A proline at the end of a short strand was the most distinctive residue of this site on a bacterial WYL domain-containing protein. Acidic residues lay to either side of it, and a nearby helix offered methionine and valine side chains. The binder was a nanobody (VHH). Every structure and outcome here was predicted by a model, and none was tested in the laboratory.

Target sequence: MYDGTKEKVTLLCKNELMNYIVDKFGDEVETSPTDDSHFKAVVEVSVSQTFFAWVFQFNGEVKVTNPSAVVSRYREMLENALK

Starting nanobody: QVQLQESGGGLVQAGGSLRLSCAASGNIYIINLMGWYRQAPGKERELVASILISGYTNYADSVKGRFTISRDNAKNTVYLQMNSLKPEDTAVYYCAANAGSVRVGLAHREDVYDYWGQGTQVTVSS

In silico complex, binder last:
């Protein structure tokens, strides 16, 4: 299985989801708080429909915030699903 | 600048319990990582437990099931509930903190903690 190009993607996550982030991306993921209830995680991923499906399962409690190109791709996928 | 103040240490009989507290003060908005270390005479200082602001915790194997770390984010205070204490838990317990980004797997390393308290003595008699 070929590995696609990986990008650094920033996720904004609710605190209670930390275990899911660590389970998916390992304990080397860099995290930092944004407020009392949320943290940002910087992950390296191949940006794909599978990645976006993984994000989608959290019903908006995990949000793609950077880079803007990845945010736009996720928005487009969601808009296509609603058509 | 962050200052850490421990409290709650003391003398207790084996099988007993103690609760340590550590309050952070100073020019701080958010403290990400807080933890407890301990150092027994003649031994290197070791991690006991750590907790991220998210609630994610890590424990030394020697204390799992007996010690519980928790925090009150509004007070920037971390707690260590120590149950079923043993003489080998005797040590000076230090509070430590980091305000910035952390990699979860590195939270056990002393060099990721920028701020340290002065320590509180816990003595467990047999």
């Amino acid at each position: 299985m070929y590995d696609g190009t990986k990008e650094k993607v920033t996720l904004l996550c609710k605190n209670e989801l930390m275990n899911y982030i660590v389970d998916k991306f390992g304990d080397e993921v860099e995290t930092s708080p944004t407020d009392d209830s949320h943290f940002k995680a910087v992950v390296e991923v191949s940006v794909s429909q599978t990645f976006f499906a993984w994000v989608f399962q959290f019903n908006g409690e995990v949000k793609v915030t950077n880079p803007s190109a990845v945010v736009s791709r996720y928005r487009e996928m969601l808009e296509n699903a609603l058509k | 600048q962050v200052q850490l103040q421990e409290s709650g240490g003391g003398l207790v009989q084996a099988g007993g319990s103690l609760r340590l507290s550590c309050a952070a003060s100073g020019n701080i908005y958010i403290i990400n990582l807080m933890g407890w270390y301990r150092q027994a005479p003649g031994k290197e200082r070791e991690l006991v437990a750590s907790i991220l602001i998210s609630g994610y915790t890590n424990y030394a194997d020697s204390v799992k099931g007996r010690f519980t770390i928790s925090r009150d984010n509004a007070k920037n205070t971390v707690y260590l509930q120590m149950n079923s204490l043993k003489p080998e838990d005797t040590a000076v317990y230090y509070c430590a903190a980091n305000a910035g980004s952390v990699r979860v797997g590195l939270a056990h390393r002393e060099d990721v903690y920028d701020y340290w308290g002065q320590g509180t003595q816990v003595t467990v008699s047999s």

Numbering runs sequentially along each chain, without an antibody numbering scheme. At the start, the binder's CDR1 touched target P33, the proline, and D35. CDR2 met P33 and the target helix at N15, M18, N19 and V22, while CDR3 ran along target D27 to T31, forming backbone hydrogen bonds. Each candidate was made from the working design, the best so far, and compared with it. All edits were to the binder.

The first candidate, S54->L in CDR2, ranked lower. The serine had rested against target N15 and M18, whereas with leucine the model could not place the binder reliably. A larger, purely hydrophobic side chain may have fitted poorly beside the polar asparagine. The serine stayed.

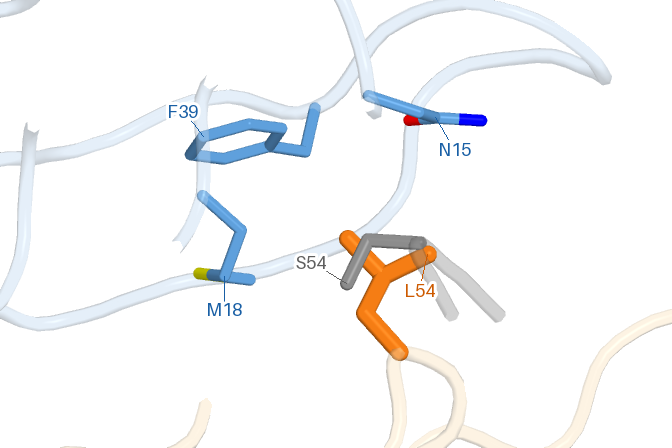
S54->L beside target N15, M18 and F39, with the old side chain in gray, the new one in orange and target residues in blue. In every panel, a dashed line is a polar contact in that particular model; only those that persist from model to model count as bonds in the text.

I53->L in CDR2, with G100->S and V102->A in CDR3, underperformed in silico and was dropped. Binder I53 had leaned on target P33, G100 had grazed it, and V102 had hydrogen-bonded to target T31 through its backbone. No dependable pose emerged. Alanine keeps the same backbone groups but favors an extended strand less than valine does, one possible cause among the three edits.

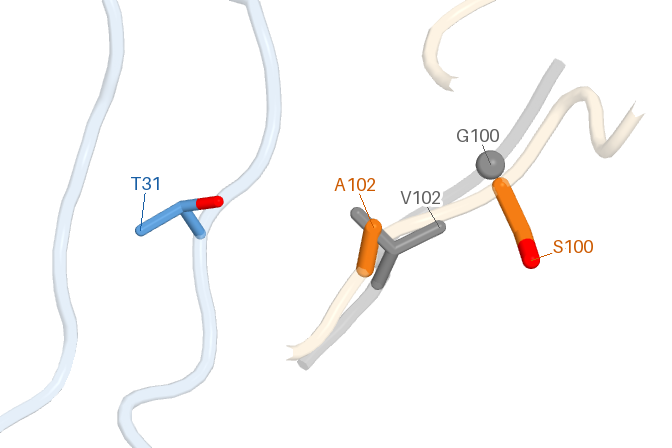
V102->A and G100->S, shown with target T31.

Combining I30->R in CDR1 with R103->N in CDR3 left the ranking about the same. The arginine kept the isoleucine's contact with target P33 and exchanged contact with D35 for a salt bridge to D36. The asparagine still touched target E28 and hydrogen-bonded to its backbone, but no longer reached E30. Binder S54 gained target F39, while V104 lost its backbone bond to target D27. Gains and losses may have cancelled, and neither edit was kept.

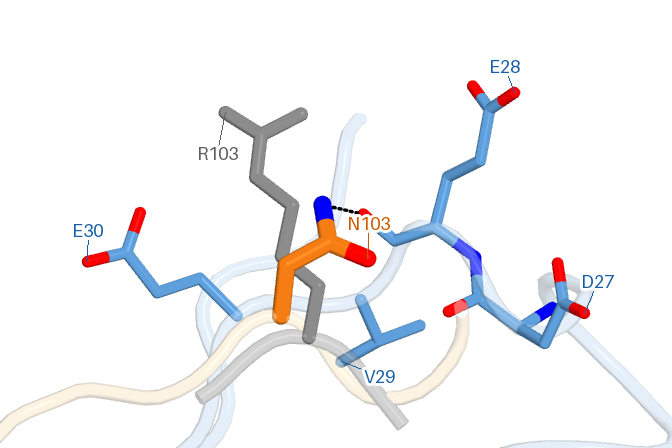
R103->N next to target D27, E28, V29 and E30.

A candidate carrying I53->V and Y56->L in CDR2 and L106->P in CDR3 ranked far lower, and its placement was uncertain. The edits shortened the side chain on target P33 and removed the aromatic ring that had covered target M18, N19 and V22. Binder L106 had made no lasting contact, but proline restricts the backbone and could have bent the loop. Any of these might have mattered, and all were discarded.

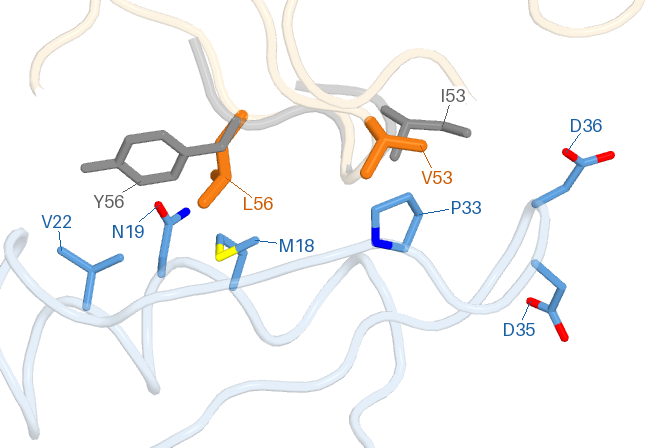
Y56->L and I53->V, laid onto the earlier design's pose, with target M18, N19, V22, P33, D35 and D36.

With S54->T in CDR2 and N98->L and S101->A in CDR3, the next candidate ranked far higher and became the working design. Threonine kept the serine's contacts with target N15 and M18 and added F39, plausibly because it supplies a methyl group while retaining the hydroxyl. Position 101 stayed against target E30, and position 98 had no consistent contact before or after. Binder V104 gained target V29, while V102 gave up a hydrogen bond to target T31 and R103 lost target E30. The improvement could not be assigned to any one edit.

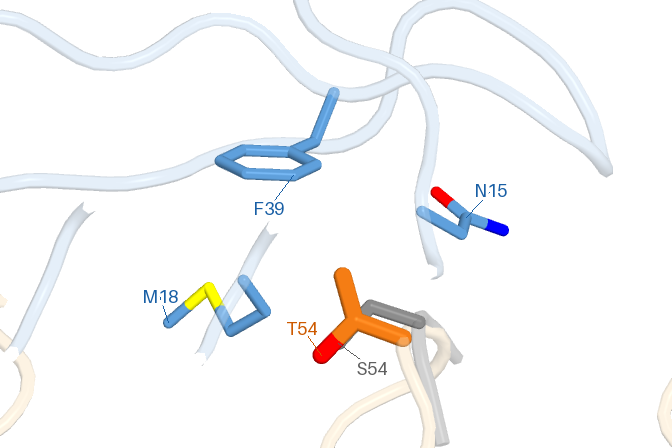
S54->T with target N15, M18 and F39.

G100->N and A101->Y, both in CDR3, underperformed by a wide margin. The glycine had only brushed target T31, and the alanine had sat against E30. With larger residues at both positions, the model found no convincing arrangement, suggesting little room where the loop approached the target strand. Both small residues were retained.

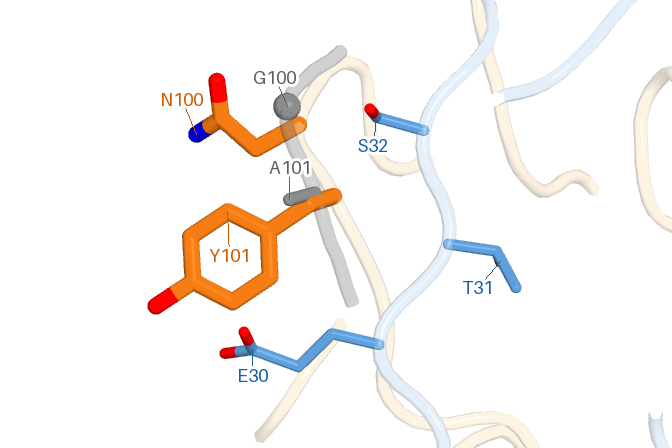
A101->Y and G100->N near target E30, T31 and S32.

Pairing I30->M in CDR1 with Y56->Q in CDR2 produced a far lower rank. Methionine preserved the contacts with target P33 and D35 and added T34. Glutamine, however, touched only target M18, where tyrosine had also covered V22. Binder V102 regained a hydrogen bond to target T31, and V104 lost target V29. Removing the ring from the helix's hydrophobic patch seemed the likelier cause, though it was not tested alone. The pair was set aside.

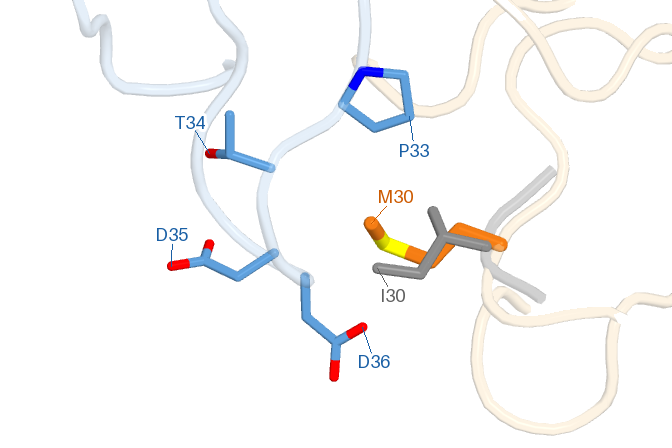
I30->M alongside target P33, T34, D35 and D36.

L52->F in CDR2 and V104->T in CDR3 made no real difference to the rank. Leucine had lain at the edge of target M18 and T31, and phenylalanine made fuller contact with M18. Threonine, similar in shape to valine, kept the contact and backbone bond with target V29 and formed hydrogen bonds to the backbone of D27. Binder R103 recovered target E30, but I53 came away from target P33, perhaps offsetting the gains. The working design was unchanged.

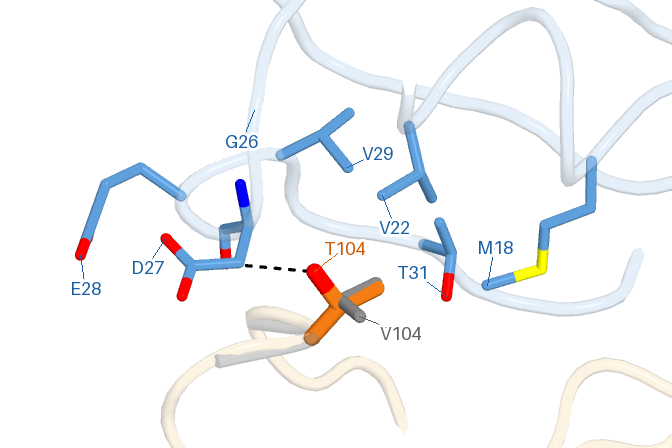
V104->T among target M18, V22, G26, D27, E28, V29 and T31.

On its own, G105->R in CDR3 ranked about level with the working design. Arginine preserved the glycine's backbone bond to target D27, lay against D27 and E28, and formed a salt bridge with E28. The charge suited this acidic loop, but exposed salt bridges often add little because water competes for both partners. The edit was not adopted at this point.

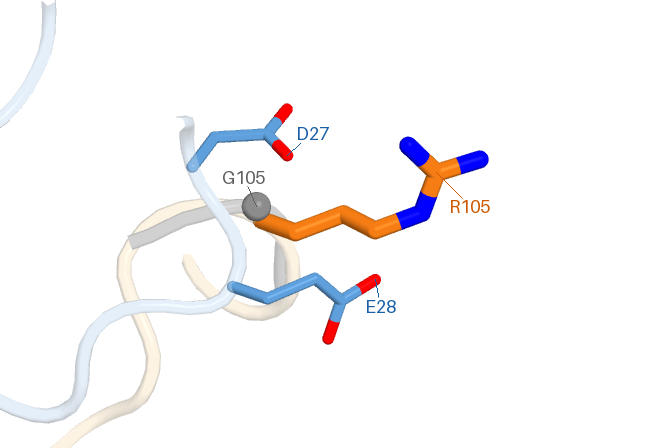
G105->R with target D27 and E28.

The charge reversal R103->E in CDR3 ranked lower. Arginine had formed a salt bridge with target E28. Glutamate touched both E28 and E30, but put a negative charge beside these acidic side chains. Repulsion and the lost salt bridge probably explained the decline, and the arginine stayed.

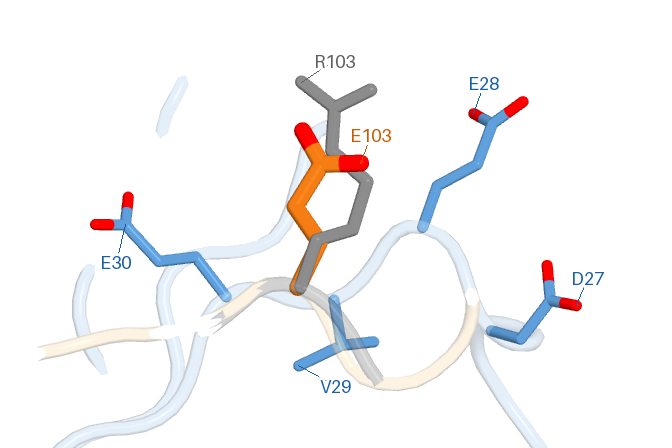
R103->E beside target D27, E28, V29 and E30.

A large drop in rank followed I53->K in CDR2 with V102->I and R103->M in CDR3. Lysine left target P33 for a salt bridge with D36, and binder I30 lost both P33 and D35. Isoleucine at 102 maintained the backbone bond to target T31, while methionine touched E28 without the arginine's salt bridge. Uncovering the proline may have cost more than the new charge pair returned. None of the edits was carried forward.

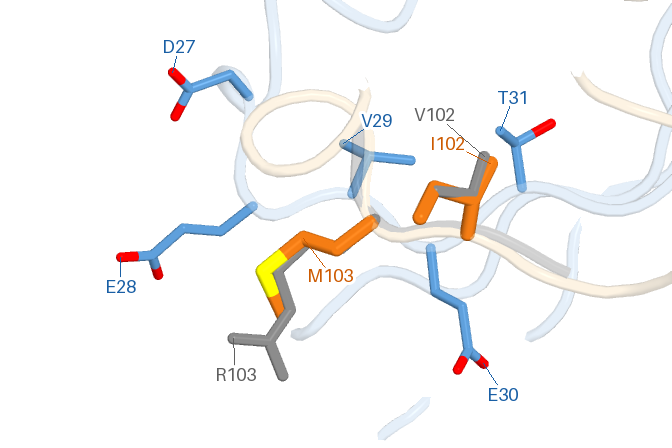
R103->M and V102->I along target D27 through T31.

The single CDR1 edit I30->N underperformed heavily in silico and was rejected. Isoleucine had rested on target P33 and D35, whereas asparagine scarcely reached P33. Arginine and methionine had both maintained contact with the proline, so the position appeared to need enough nonpolar carbon to cover that ring, which a short polar side chain could not supply.

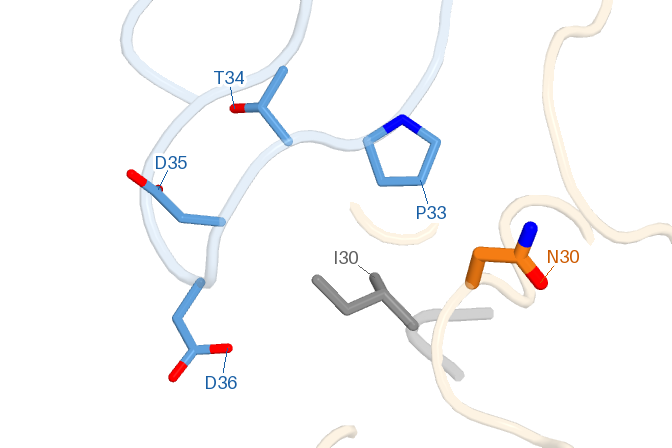
I30->N near target P33, T34, D35 and D36.

A107->I in CDR3 outperformed the working design and replaced it. Neither alanine nor isoleucine made a persistent contact with the target, and binder V104 lost its side-chain contact with target V29. The contacts did not explain the gain, although the larger residue might have steadied the loop from within.

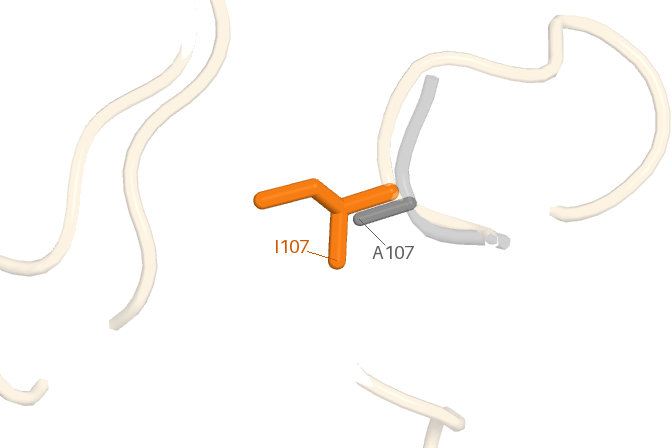
A107->I, with no target residue close enough to be drawn.

The candidate combining T54->I in CDR2 with A101->G and R103->N in CDR3 fell far below the working design and was not kept. The original residues had touched target N15, M18 and F39, target E30, and target E28, respectively. Afterward the pose was too uncertain to interpret. Asparagine at 103 had been tolerated in an earlier combination, which pointed tentatively to the lost hydroxyl at 54 or the added flexibility at 101.

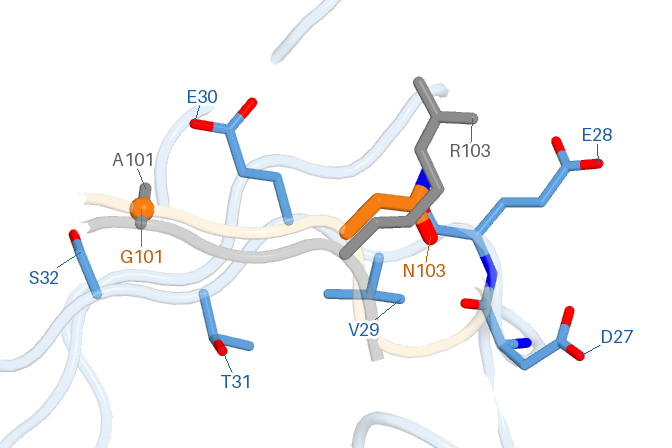
R103->N and A101->G with target D27 through S32.

Together, N32->K in CDR1, L52->A in CDR2 and V104->I in CDR3 ranked far lower, again without a trustworthy pose. Binder N32 had hydrogen-bonded to the backbone of target T31 and touched P33, and L52 had skimmed target M18 and T31. Binder V104 had contacted target V22 and D27, with backbone bonds to D27 and V29. Losing the asparagine's bond, leaving a gap at 52 or crowding 104 could each have contributed. The working design stood.

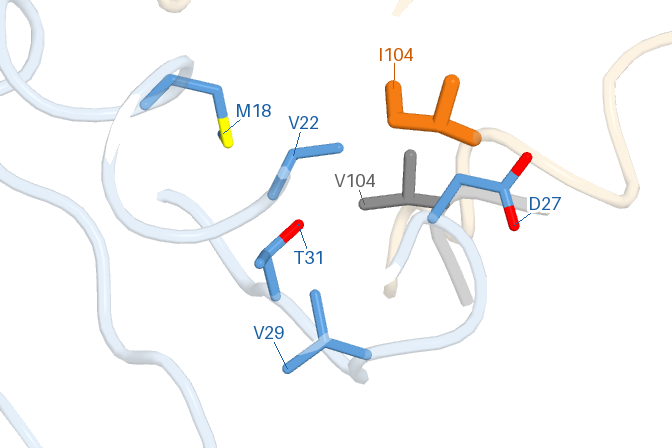
V104->I with target M18, V22, D27, V29 and T31.

R103->Y and G105->R in CDR3 ranked higher and were both adopted. Arginine at 103 had touched only target E28, while tyrosine spread across E28, V29 and E30. The new arginine at 105 kept the backbone bond to target D27, contacted D27 and E28, and formed a salt bridge with E28. Binder L52 gained target T31, and V104 lost its backbone bond to target D27. Since G105->R alone had been neutral in an earlier design, the gain probably came from the tyrosine or from the pairing, with the ring covering the strand and the relocated charge serving E28.

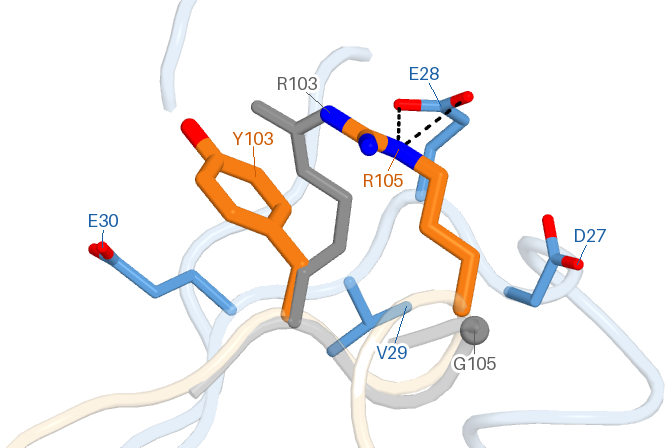
R103->Y and G105->R against target D27, E28, V29 and E30.

Y29->K in CDR1 with T54->W in CDR2 underperformed sharply and was dropped. Binder position 29 made no regular contact in either form. Tryptophan kept the threonine's contacts with target N15, M18 and F39, hydrogen-bonded to N15, and reached S32 and P33. Yet binder Y56 lost target M18, and Y103 lost target V29. The bulky ring may have displaced these contacts, though an effect of the lysine could not be excluded.

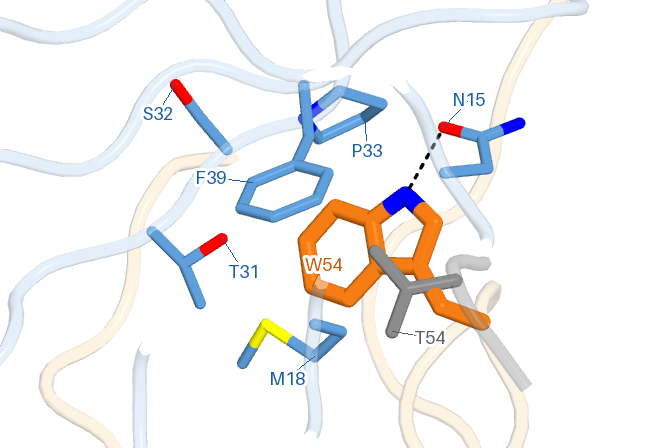
T54->W amid target N15, M18, T31, S32, P33 and F39.

The best design overall carried S54->T, N98->L, S101->A, R103->Y, G105->R and A107->I. It ranked far higher than the starting nanobody, and its interface was predicted with confidence.

Final nanobody: QVQLQESGGGLVQAGGSLRLSCAASGNIYIINLMGWYRQAPGKERELVASILITGYTNYADSVKGRFTISRDNAKNTVYLQMNSLKPEDTAVYYCAALAGAVYVRLIHREDVYDYWGQGTQVTVSS

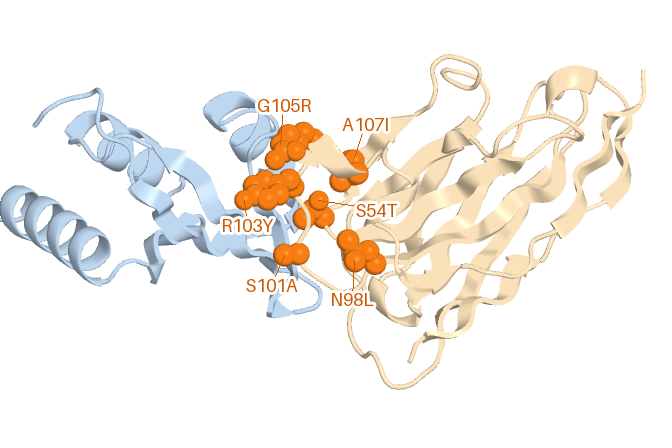
The final complex, with the target in pale blue, the binder in pale orange and side chains that differ from the start as orange spheres.

The predictions favored a binder that covered the target's proline, lay against its helix and paired with its strand. Target P33 was held by binder I30, N32 and I53, with nonpolar contact preferred and N32 also bonding to the target backbone at T31. On the helix, the favored arrangement was a small hydroxyl-bearing residue at binder 54, against target N15, M18 and nearby F39, and tyrosine at 56 over target M18 and V22. Binder V102, V104 and R105 supplied backbone bonds to target T31, V29 and D27. Around them, the predictions favored small residues at binder 100 and 101, tyrosine at 103 together with arginine at 105, and isoleucine at 107, away from the target.

They disfavored a short polar residue at binder 30, a negative charge at 103 and leucine at 54. Evidence from combined edits also argued, less firmly, against other large hydrophobic residues at 54, bulk at 100 and 101, removing the ring at 56, and trading contact with target P33 for a salt bridge.